# Nanobody replacements against FliS

The target is the flagellar secretion chaperone FliS from an unclassified Spirochaetota organism.

Target sequence: MDKENILHYRETQIKTASKGKLIVILYDGLLRFLDIALENIPKKKYDVVNNNIIKAQDIITELIMSLNMDAGDISQKLFSIYTFFNKMLIEGNMKKDPKPIIFVRKMAAELRDAWNQIANKGGTPDIEDMKKDGGIDVAG

Starting nanobody, numbered sequentially along the chain: QVQLVESGGGLVQPGGRLRLSCAASGFTFNKLFIQWYRQSPGTERELVAAIVVKFGLTDYGDSVKGRFTISRDNAKTTVYLEMNSLKPEDTATYYCSANLLDERYWGRGTQVTVSS

Co-folded model of the target and the binder:
């Protein structure tokens, strides 16, 4: 493998690692906005709750738009999970009920950790492994 | 034409500070994922800091956390790296990088040297 091919291979690895890092940063933002919303439900600061749930939903939209549709099955499973997150956040925000929001936070944290483990190697997490370890179950 | 232009590098004493700038032109700035990397001779490039411009979300490498701050100025389409409490091990060429969708762009780099 000559020098040109080695440099091209390293550039591909850097691009893949960069996307994984972006996804982890987005998850960290999501978790922060959910935490702010959860802290402010008992304080009855519902404008703060609403604003931060909207920010969380904006991040979920960005995660959906970042899906590689060429990845096939894994992209469809992630799309279903993200759609479920949005449904739960809408319900929690409408009712000012922390339980759906706490559930999304738990699942997002598990996904965040899975993405972080893979970000330094490049690639997409194996959803089947996360299901075995994290117990992710999307009810229809 | 898309372009990333770094500036602000130089020679500084240990404990000193520098501010690097990365001016991004020809991009839709709020869609960028901007990163600072550094590289010393004989080493691989190390991620130093990153910012998701749309949301202002940031992250840092462990070796610079608490000492470096990445920020943005949307009006100037510029990202900054404030480097405080500089150490000799921070000596490197610093590169600005931008991701737009699946495309990656690099600046030419700016030298930072921390020496007495």
């Amino acid at each position: 493998m000559d020098k040109e091919n080695i440099l091209h291979y390293r550039e591909t690895q850097i691009k893949t690692a960069s996307k994984g890092k972006l996804i982890v940063i987005l998850y960290d933002g999501l978790l922060r906005f959910l935490d702010i919303a959860l802290e402010n439900i008992p304080k009855k600061k519902y404008d703060v709750v609403n604003n931060n749930i909207i920010k969380a939903q904006d991040i979920i939209t960005e995660l959906i738009m970042s899906l590689n549709m060429d990845a096939g099955d894994i992209s469809q499973k992630l799309f279903s999970i993200y759609t479920f997150f949005n449904k739960m956040l809408i319900e929690g925000n409408m009712k000012k009920d922390p339980k759906p929001i706490i559930f999304v936070r738990k699942m997002a944290a598990e996904l965040r950790d899975a993405w972080n483990q893979i970000a330094n190697k490049g690639g997409t997490p194996d959803i089947e492994d996360m299901k075995k370890d994290g117990g992710i179950d999307v009810a229809g | 034409q898309v372009q990333l232009v770094e500036s602000g590098g130089g020679l500084v004493q240990p404990g000193g500070r520098l501010r690097l700038s990365c001016a991004a032109s020809g991009f839709t700035f709020n869609k960028l994922f901007i990163q600072w990397y550094r590289q010393s001779p004989g080493t691989e490039r190390e991620l130093v800091a990153a910012i998701v411009v749309k949301f202002g979300l940031t992250d840092y490498g462990d070796s610079v956390k608490g000492r470096f701050t990445i920020s943005r100025d949307n009006a100037k389409t510029t990202v900054y790296l404030e480097m405080n409490s500089l150490k000799p091990e921070d000596t490197a060429t610093y590169y600005c990088s931008a991701n737009l969708l699946d495309e990656r762009y690099w600046g030419r780099g700016t030298q930072v040297t921390v020496s007495s």

Every structure and effect described here comes from computer prediction, with no binding measured.

## L57I

Is L57I in CDR2 predicted to be neutral for binding?

Result: No, it is predicted to be detrimental. In the starting design, the first running best, L57 rests against the target's I25, L26 and G29. With isoleucine, the nanobody has no reliable placement. Both side chains are hydrophobic, so branching closer to the backbone may be what spoils the fit.

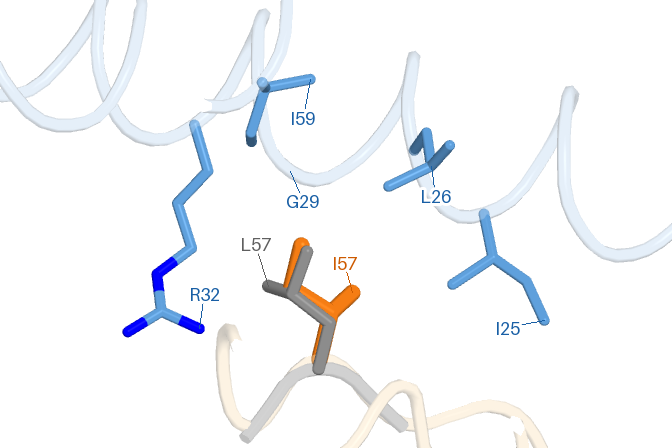
L57I near the target's I25, L26, G29, R32 and I59, with the old side chain gray, the new one orange and target residues blue. Throughout, dashed lines are the polar contacts of just the one model drawn; some don't hold up in repeat predictions, and the text doesn't count them.

## Q35H

Is the Q35H variant, altered in CDR1, expected to be a stronger binder?

Result: No, it is expected to be weaker. Q35 hydrogen bonds to the target's S18, and the histidine variant's position on the target is uncertain. Histidine can also form hydrogen bonds, but its rigid ring probably cannot reproduce glutamine's reach and angle.

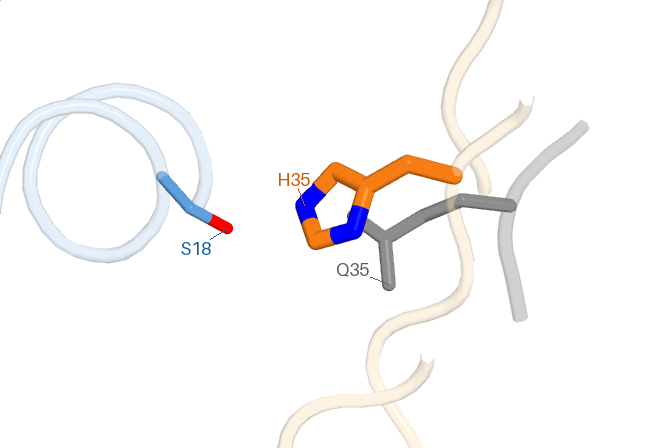
Q35H beside the target's S18.

## F55Y

Does F55Y in CDR2 weaken or strengthen predicted binding?

Result: It weakens it. F55 lies against the target's L26, D58, I59 and E62, while tyrosine yields no trustworthy arrangement. The only addition is a hydroxyl, which suggests that the ring's tip has little room or no suitable polar partner.

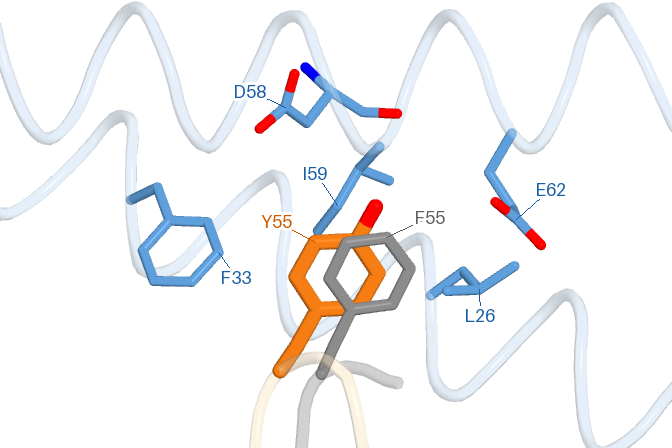
F55Y with the target's L26, F33, D58, I59 and E62.

## F33P

Is F33P in CDR1 a neutral change as far as modelled binding goes?

Result: No, it is highly detrimental. The nanobody's F33 covers the target's K21, L22 and I25, and with proline the complex cannot be placed with confidence. Proline offers much less surface and constrains the backbone, and either could contribute.

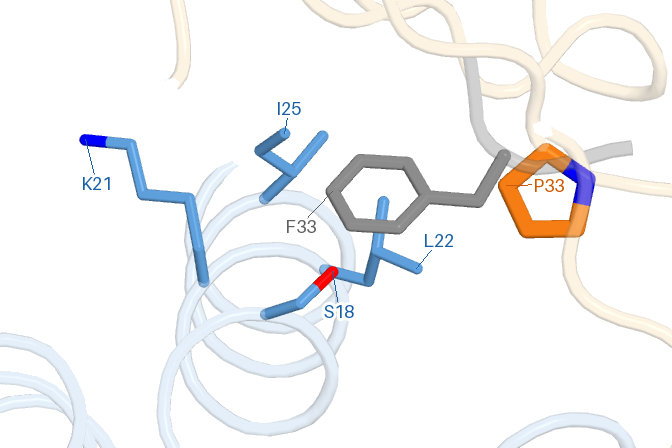
F33P with the target's S18, K21, L22 and I25.

## F55L

Is the F55L variant predicted to bind more strongly?

Result: No, it is predicted to bind more weakly. No dependable binding geometry emerges once leucine replaces the ring that meets the target's L26, D58, I59 and E62. Hydrophobicity alone seems insufficient here: together with F55Y, this points to a need for phenylalanine's flat, nonpolar shape.

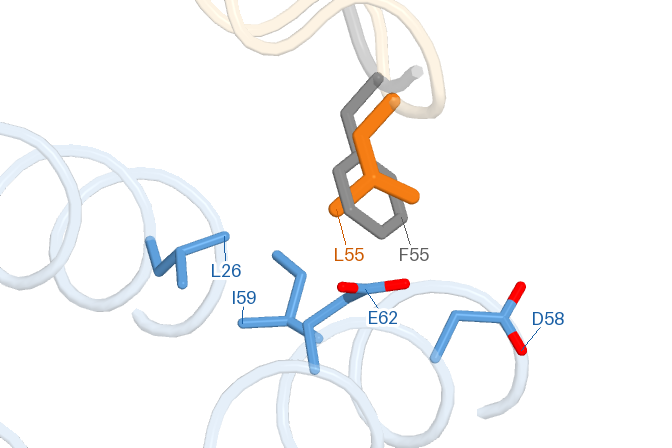
F55L with the target's L26, D58, I59 and E62.

## V52T

Does V52T in CDR2 weaken or strengthen computed binding?

Result: Neither; it is about steady, and the running best keeps valine. V52 sits against the target's L22 and I25. Threonine only grazes these and L26, and the nanobody's L57 loses its contact with L26. The similar shape may explain why threonine is tolerated, though its hydroxyl has little to offer such hydrophobic neighbours.

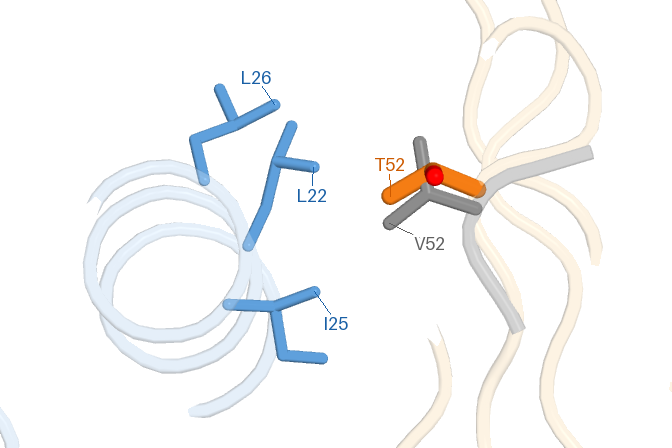
V52T with the target's L22, I25 and L26.

## F33L

Is F33L expected to leave binding unchanged?

Result: No, it is expected to do substantial harm. Without the ring against the target's K21, L22 and I25, the nanobody's placement is again unreliable. Leucine imposes none of proline's backbone constraints, so loss of the broad aromatic surface is a likely cause shared by both variants.

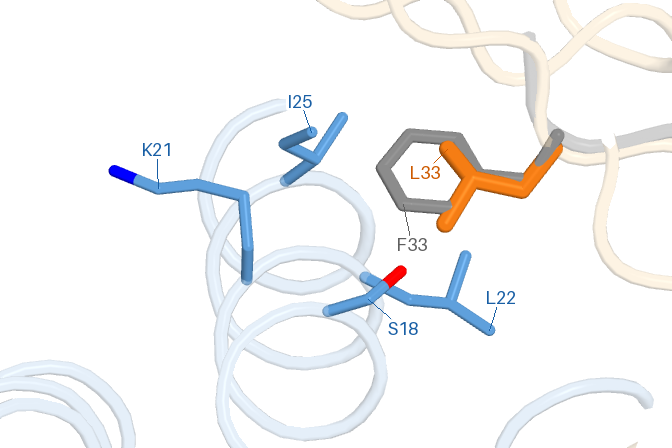
F33L with the target's S18, K21, L22 and I25.

## D59I

Is the D59I variant, altered in CDR2, a stronger binder in the prediction?

Result: No, it is a much weaker one. D59 forms a salt bridge with the target's K21 and nestles against K21 and I25. The isoleucine variant has no convincing docked position. A hydrophobic side chain might suit I25, but it cannot pair with lysine's charge, and that pairing appears to matter more.

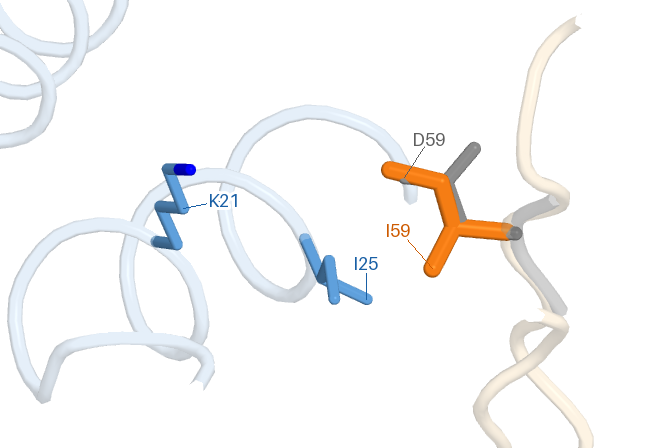
D59I with the target's K21 and I25.

## R104L

Does R104L in CDR3 weaken or strengthen predicted binding?

Result: It strengthens it greatly, and this variant becomes the running best. R104 touches the target's I14 and hydrogen bonds to its backbone. Leucine gives up that bond and packs against both I14 and K15. It plausibly suits the hydrocarbon parts of those residues, while also removing a positive charge from beside K15.

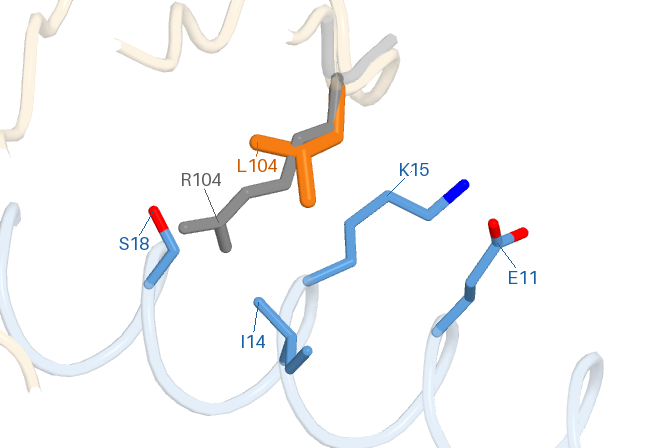
R104L with the target's E11, I14, K15 and S18.

## F55K

Is F55K neutral for modelled binding?

Result: No, it is very detrimental relative to the new running best. The nanobody adopts a different pose. In place of F55's contacts with the target's L26, D58, I59 and E62, lysine hydrogen bonds to the backbone of M65 and L67 and leans on M69. Although the acidic D58 and E62 might seem to invite a positive charge, the site apparently favors the nonpolar ring.

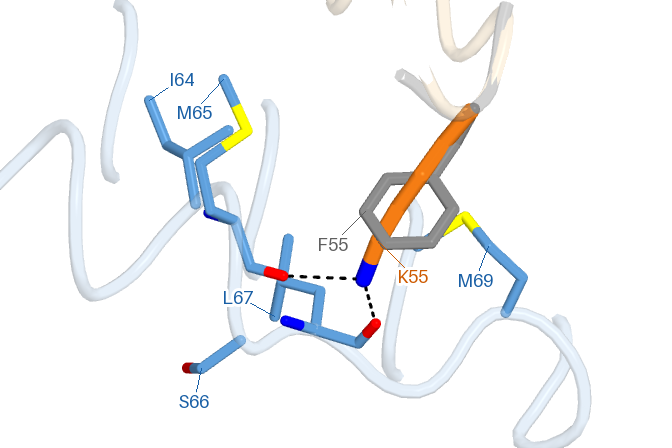
F55K with the target's I64, M65, S66, L67 and M69, the previous binder superimposed on the new pose.

## L104N

Is the L104N variant computed to be a stronger binder?

Result: No, it is computed to be weaker. Asparagine hardly reaches the target's I14 and K15, where leucine packs, although the nanobody's F33 gains contact with the target's S18. Asparagine lacks arginine's charge yet still falls short of leucine, suggesting that nonpolar packing contributes to leucine's advantage.

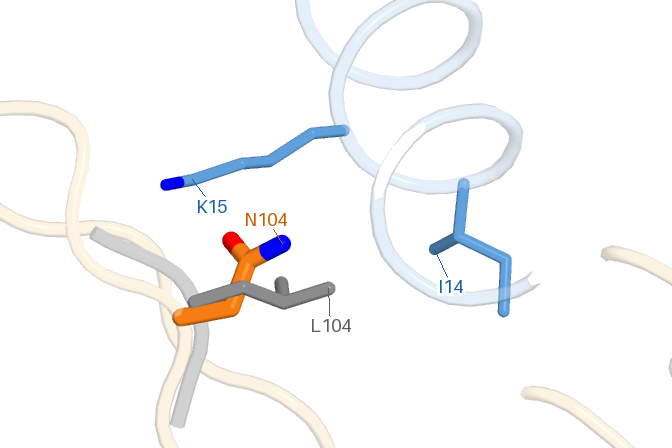
L104N with the target's I14 and K15.

## F33W

Does F33W weaken or strengthen the expected binding?

Result: It weakens it. Tryptophan keeps contact with the target's L22 but trades K21 and I25 for I23, L26, E62 and S66, hydrogen bonding to E62. The nanobody's Q35 and N99 now touch L22, and its V52 shifts from L22 to L26. Meanwhile its L57 loses the target's I25, and its D59 loses the salt bridge to K21. The larger ring seems to make new contacts at the expense of its neighbours' fit.

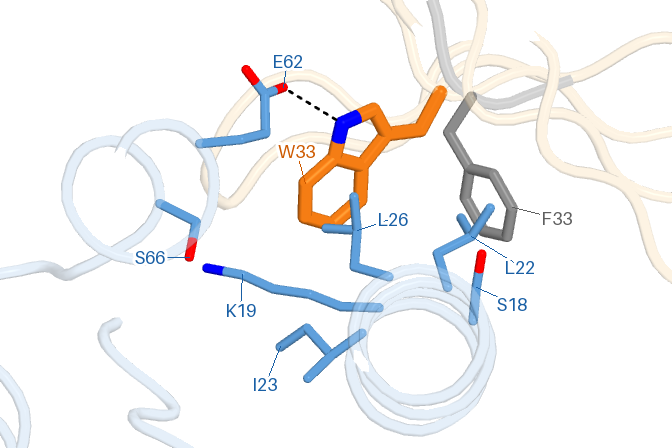
F33W with the target's S18, K19, L22, I23, L26, E62 and S66.

## L100Y

Is L100Y in CDR3 neutral as far as predicted binding goes?

Result: No, it is beneficial, and it joins R104L in the running best. Neither leucine nor tyrosine holds a persistent contact with the target, so direct contacts do not explain the gain. The nanobody's E103 does acquire a salt bridge to the target's K15, perhaps because tyrosine changes how the loop sits.

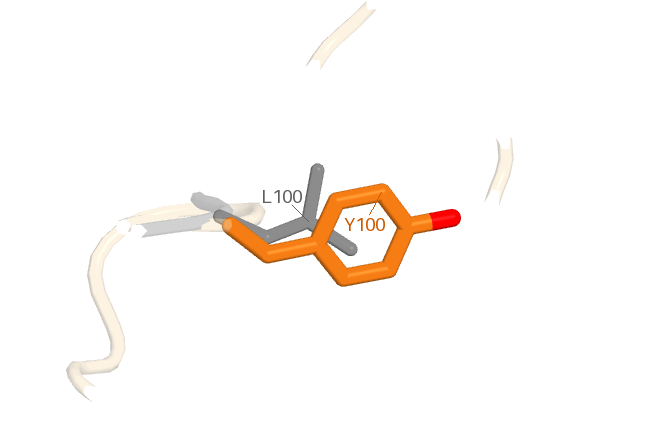
L100Y, with no target residue close enough to be drawn.

## N99L

Is the N99L variant, altered in CDR3, predicted to be a stronger binder?

Result: Yes, it is predicted to be stronger, and N99L is carried forward with R104L and L100Y. N99 hydrogen bonds to the target's S18, whereas leucine lies against K19, presumably along its hydrocarbon stem. The nanobody's framework residue Y37 gains a hydrogen bond to S18, so the design appears to add packing while replacing the lost bond.

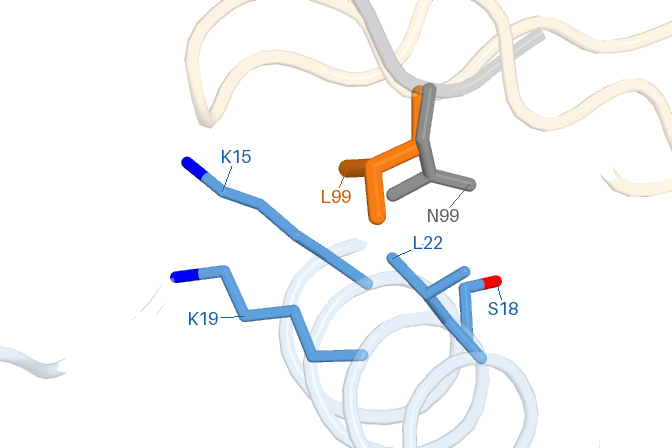
N99L with the target's K15, S18, K19 and L22.

## F55S

Does F55S weaken or strengthen modelled binding?

Result: It weakens it sharply. The nanobody settles in a different pose, with serine touching the target's M69 instead of L26, D58, I59 and E62. A small polar side chain probably leaves the ring's site unfilled. As with lysine, the shift suggests that F55 helps fix the nanobody's orientation.

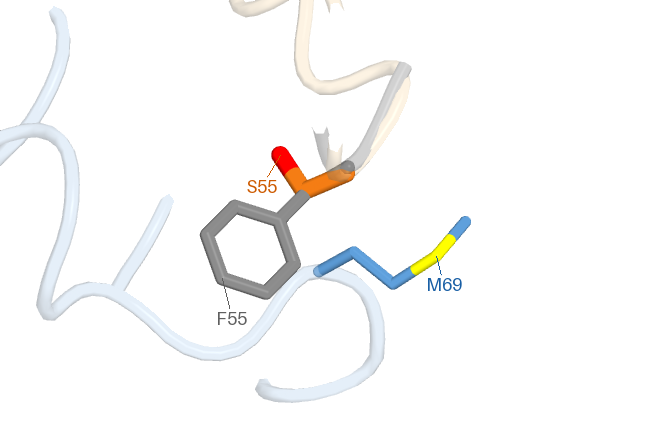
F55S with the target's M69, the previous binder superimposed on the new pose.

## L99A

Is L99A a neutral change for computed binding?

Result: No, it is detrimental. Alanine loses leucine's contact with the target's K19 and only brushes S18, and the hydrogen bond from the nanobody's Y37 to S18 disappears. Since leucine outperforms both asparagine and alanine, this position seems to need length as well as nonpolar character.

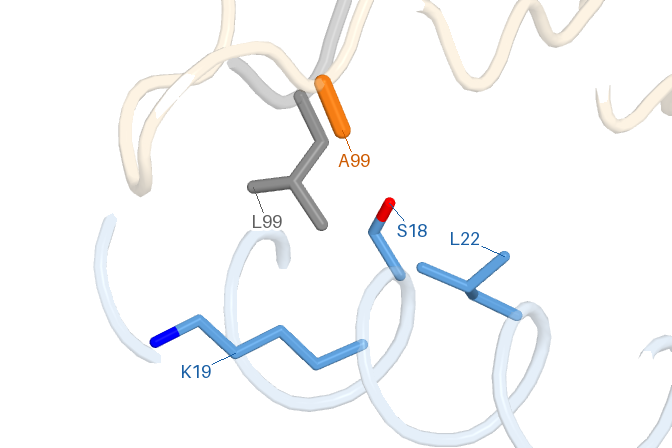
L99A with the target's S18, K19 and L22.

## F33R

Is the F33R variant expected to bind more strongly?

Result: No, it is expected to bind far more weakly. In the running best, F33 spans the target's S18, K21, L22 and I25. Arginine retains only L22, adding a salt bridge to E62 and a hydrogen bond to S66. The nanobody's Q35 and L99 pick up L22, its V52 moves from L22 to L26, and its Y37 loses the bond to S18. As with tryptophan, reaching the target's E62 apparently cannot compensate for leaving phenylalanine's site.

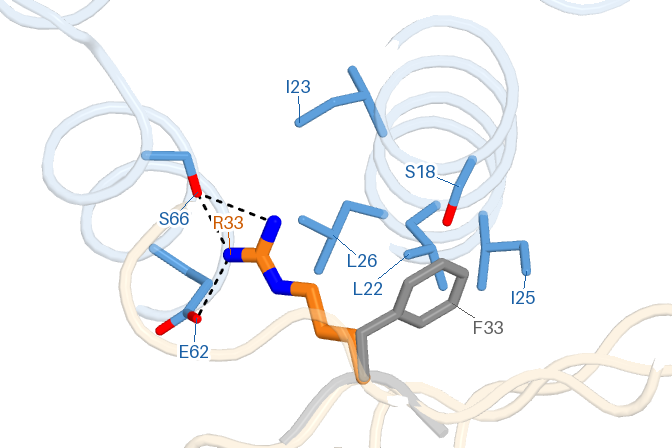
F33R with the target's S18, L22, I23, I25, L26, E62 and S66.

## The final design

The best design overall carries N99L, L100Y and R104L, all in CDR3. It is predicted to bind far better than the starting nanobody, and its interface is modelled with confidence.

Final sequence: QVQLVESGGGLVQPGGRLRLSCAASGFTFNKLFIQWYRQSPGTERELVAAIVVKFGLTDYGDSVKGRFTISRDNAKTTVYLEMNSLKPEDTATYYCSALYLDELYWGRGTQVTVSS

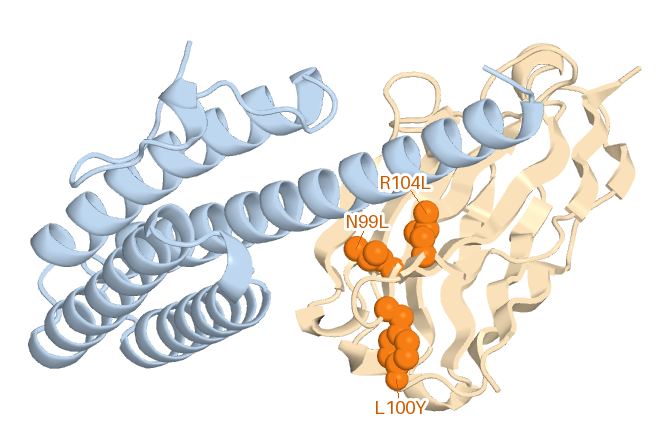
The whole final complex, with the target pale blue, the nanobody pale orange and side chains that differ from the start as orange spheres.

## What FliS wants from a binder

The predictions favor closely fitted nonpolar side chains on the helical surface around the target's L22, I25, L26 and I59. On the nanobody, that means phenylalanine at both 33 and 55, where every alternative tried fares worse, and leucine rather than isoleucine at 57. Position 52 accepts valine or threonine.

Around this core, they favor keeping the nanobody's D59 paired with the target's K21 and its Q35 bonded to S18. The final model also links the nanobody's Y37 to the target's S18, K54 to E62, D102 to K19, E103 to K15 and W106 to E11, though none of these nanobody positions is tested by replacement.

In CDR3, the predictions favor leucine at 104, against the target's I14 and K15, and leucine at 99, against K19. Lysines on the target can evidently offer packing surface as well as charge. Tyrosine at 100 also helps, probably indirectly.

The changes to avoid, by these predictions, are resizing or charging either phenylalanine, removing the acid at 59, putting histidine at 35, and exchanging the leucines at 99 and 104 for smaller or polar residues. A new hydrogen bond or salt bridge is a poor trade when it disturbs the packing around it.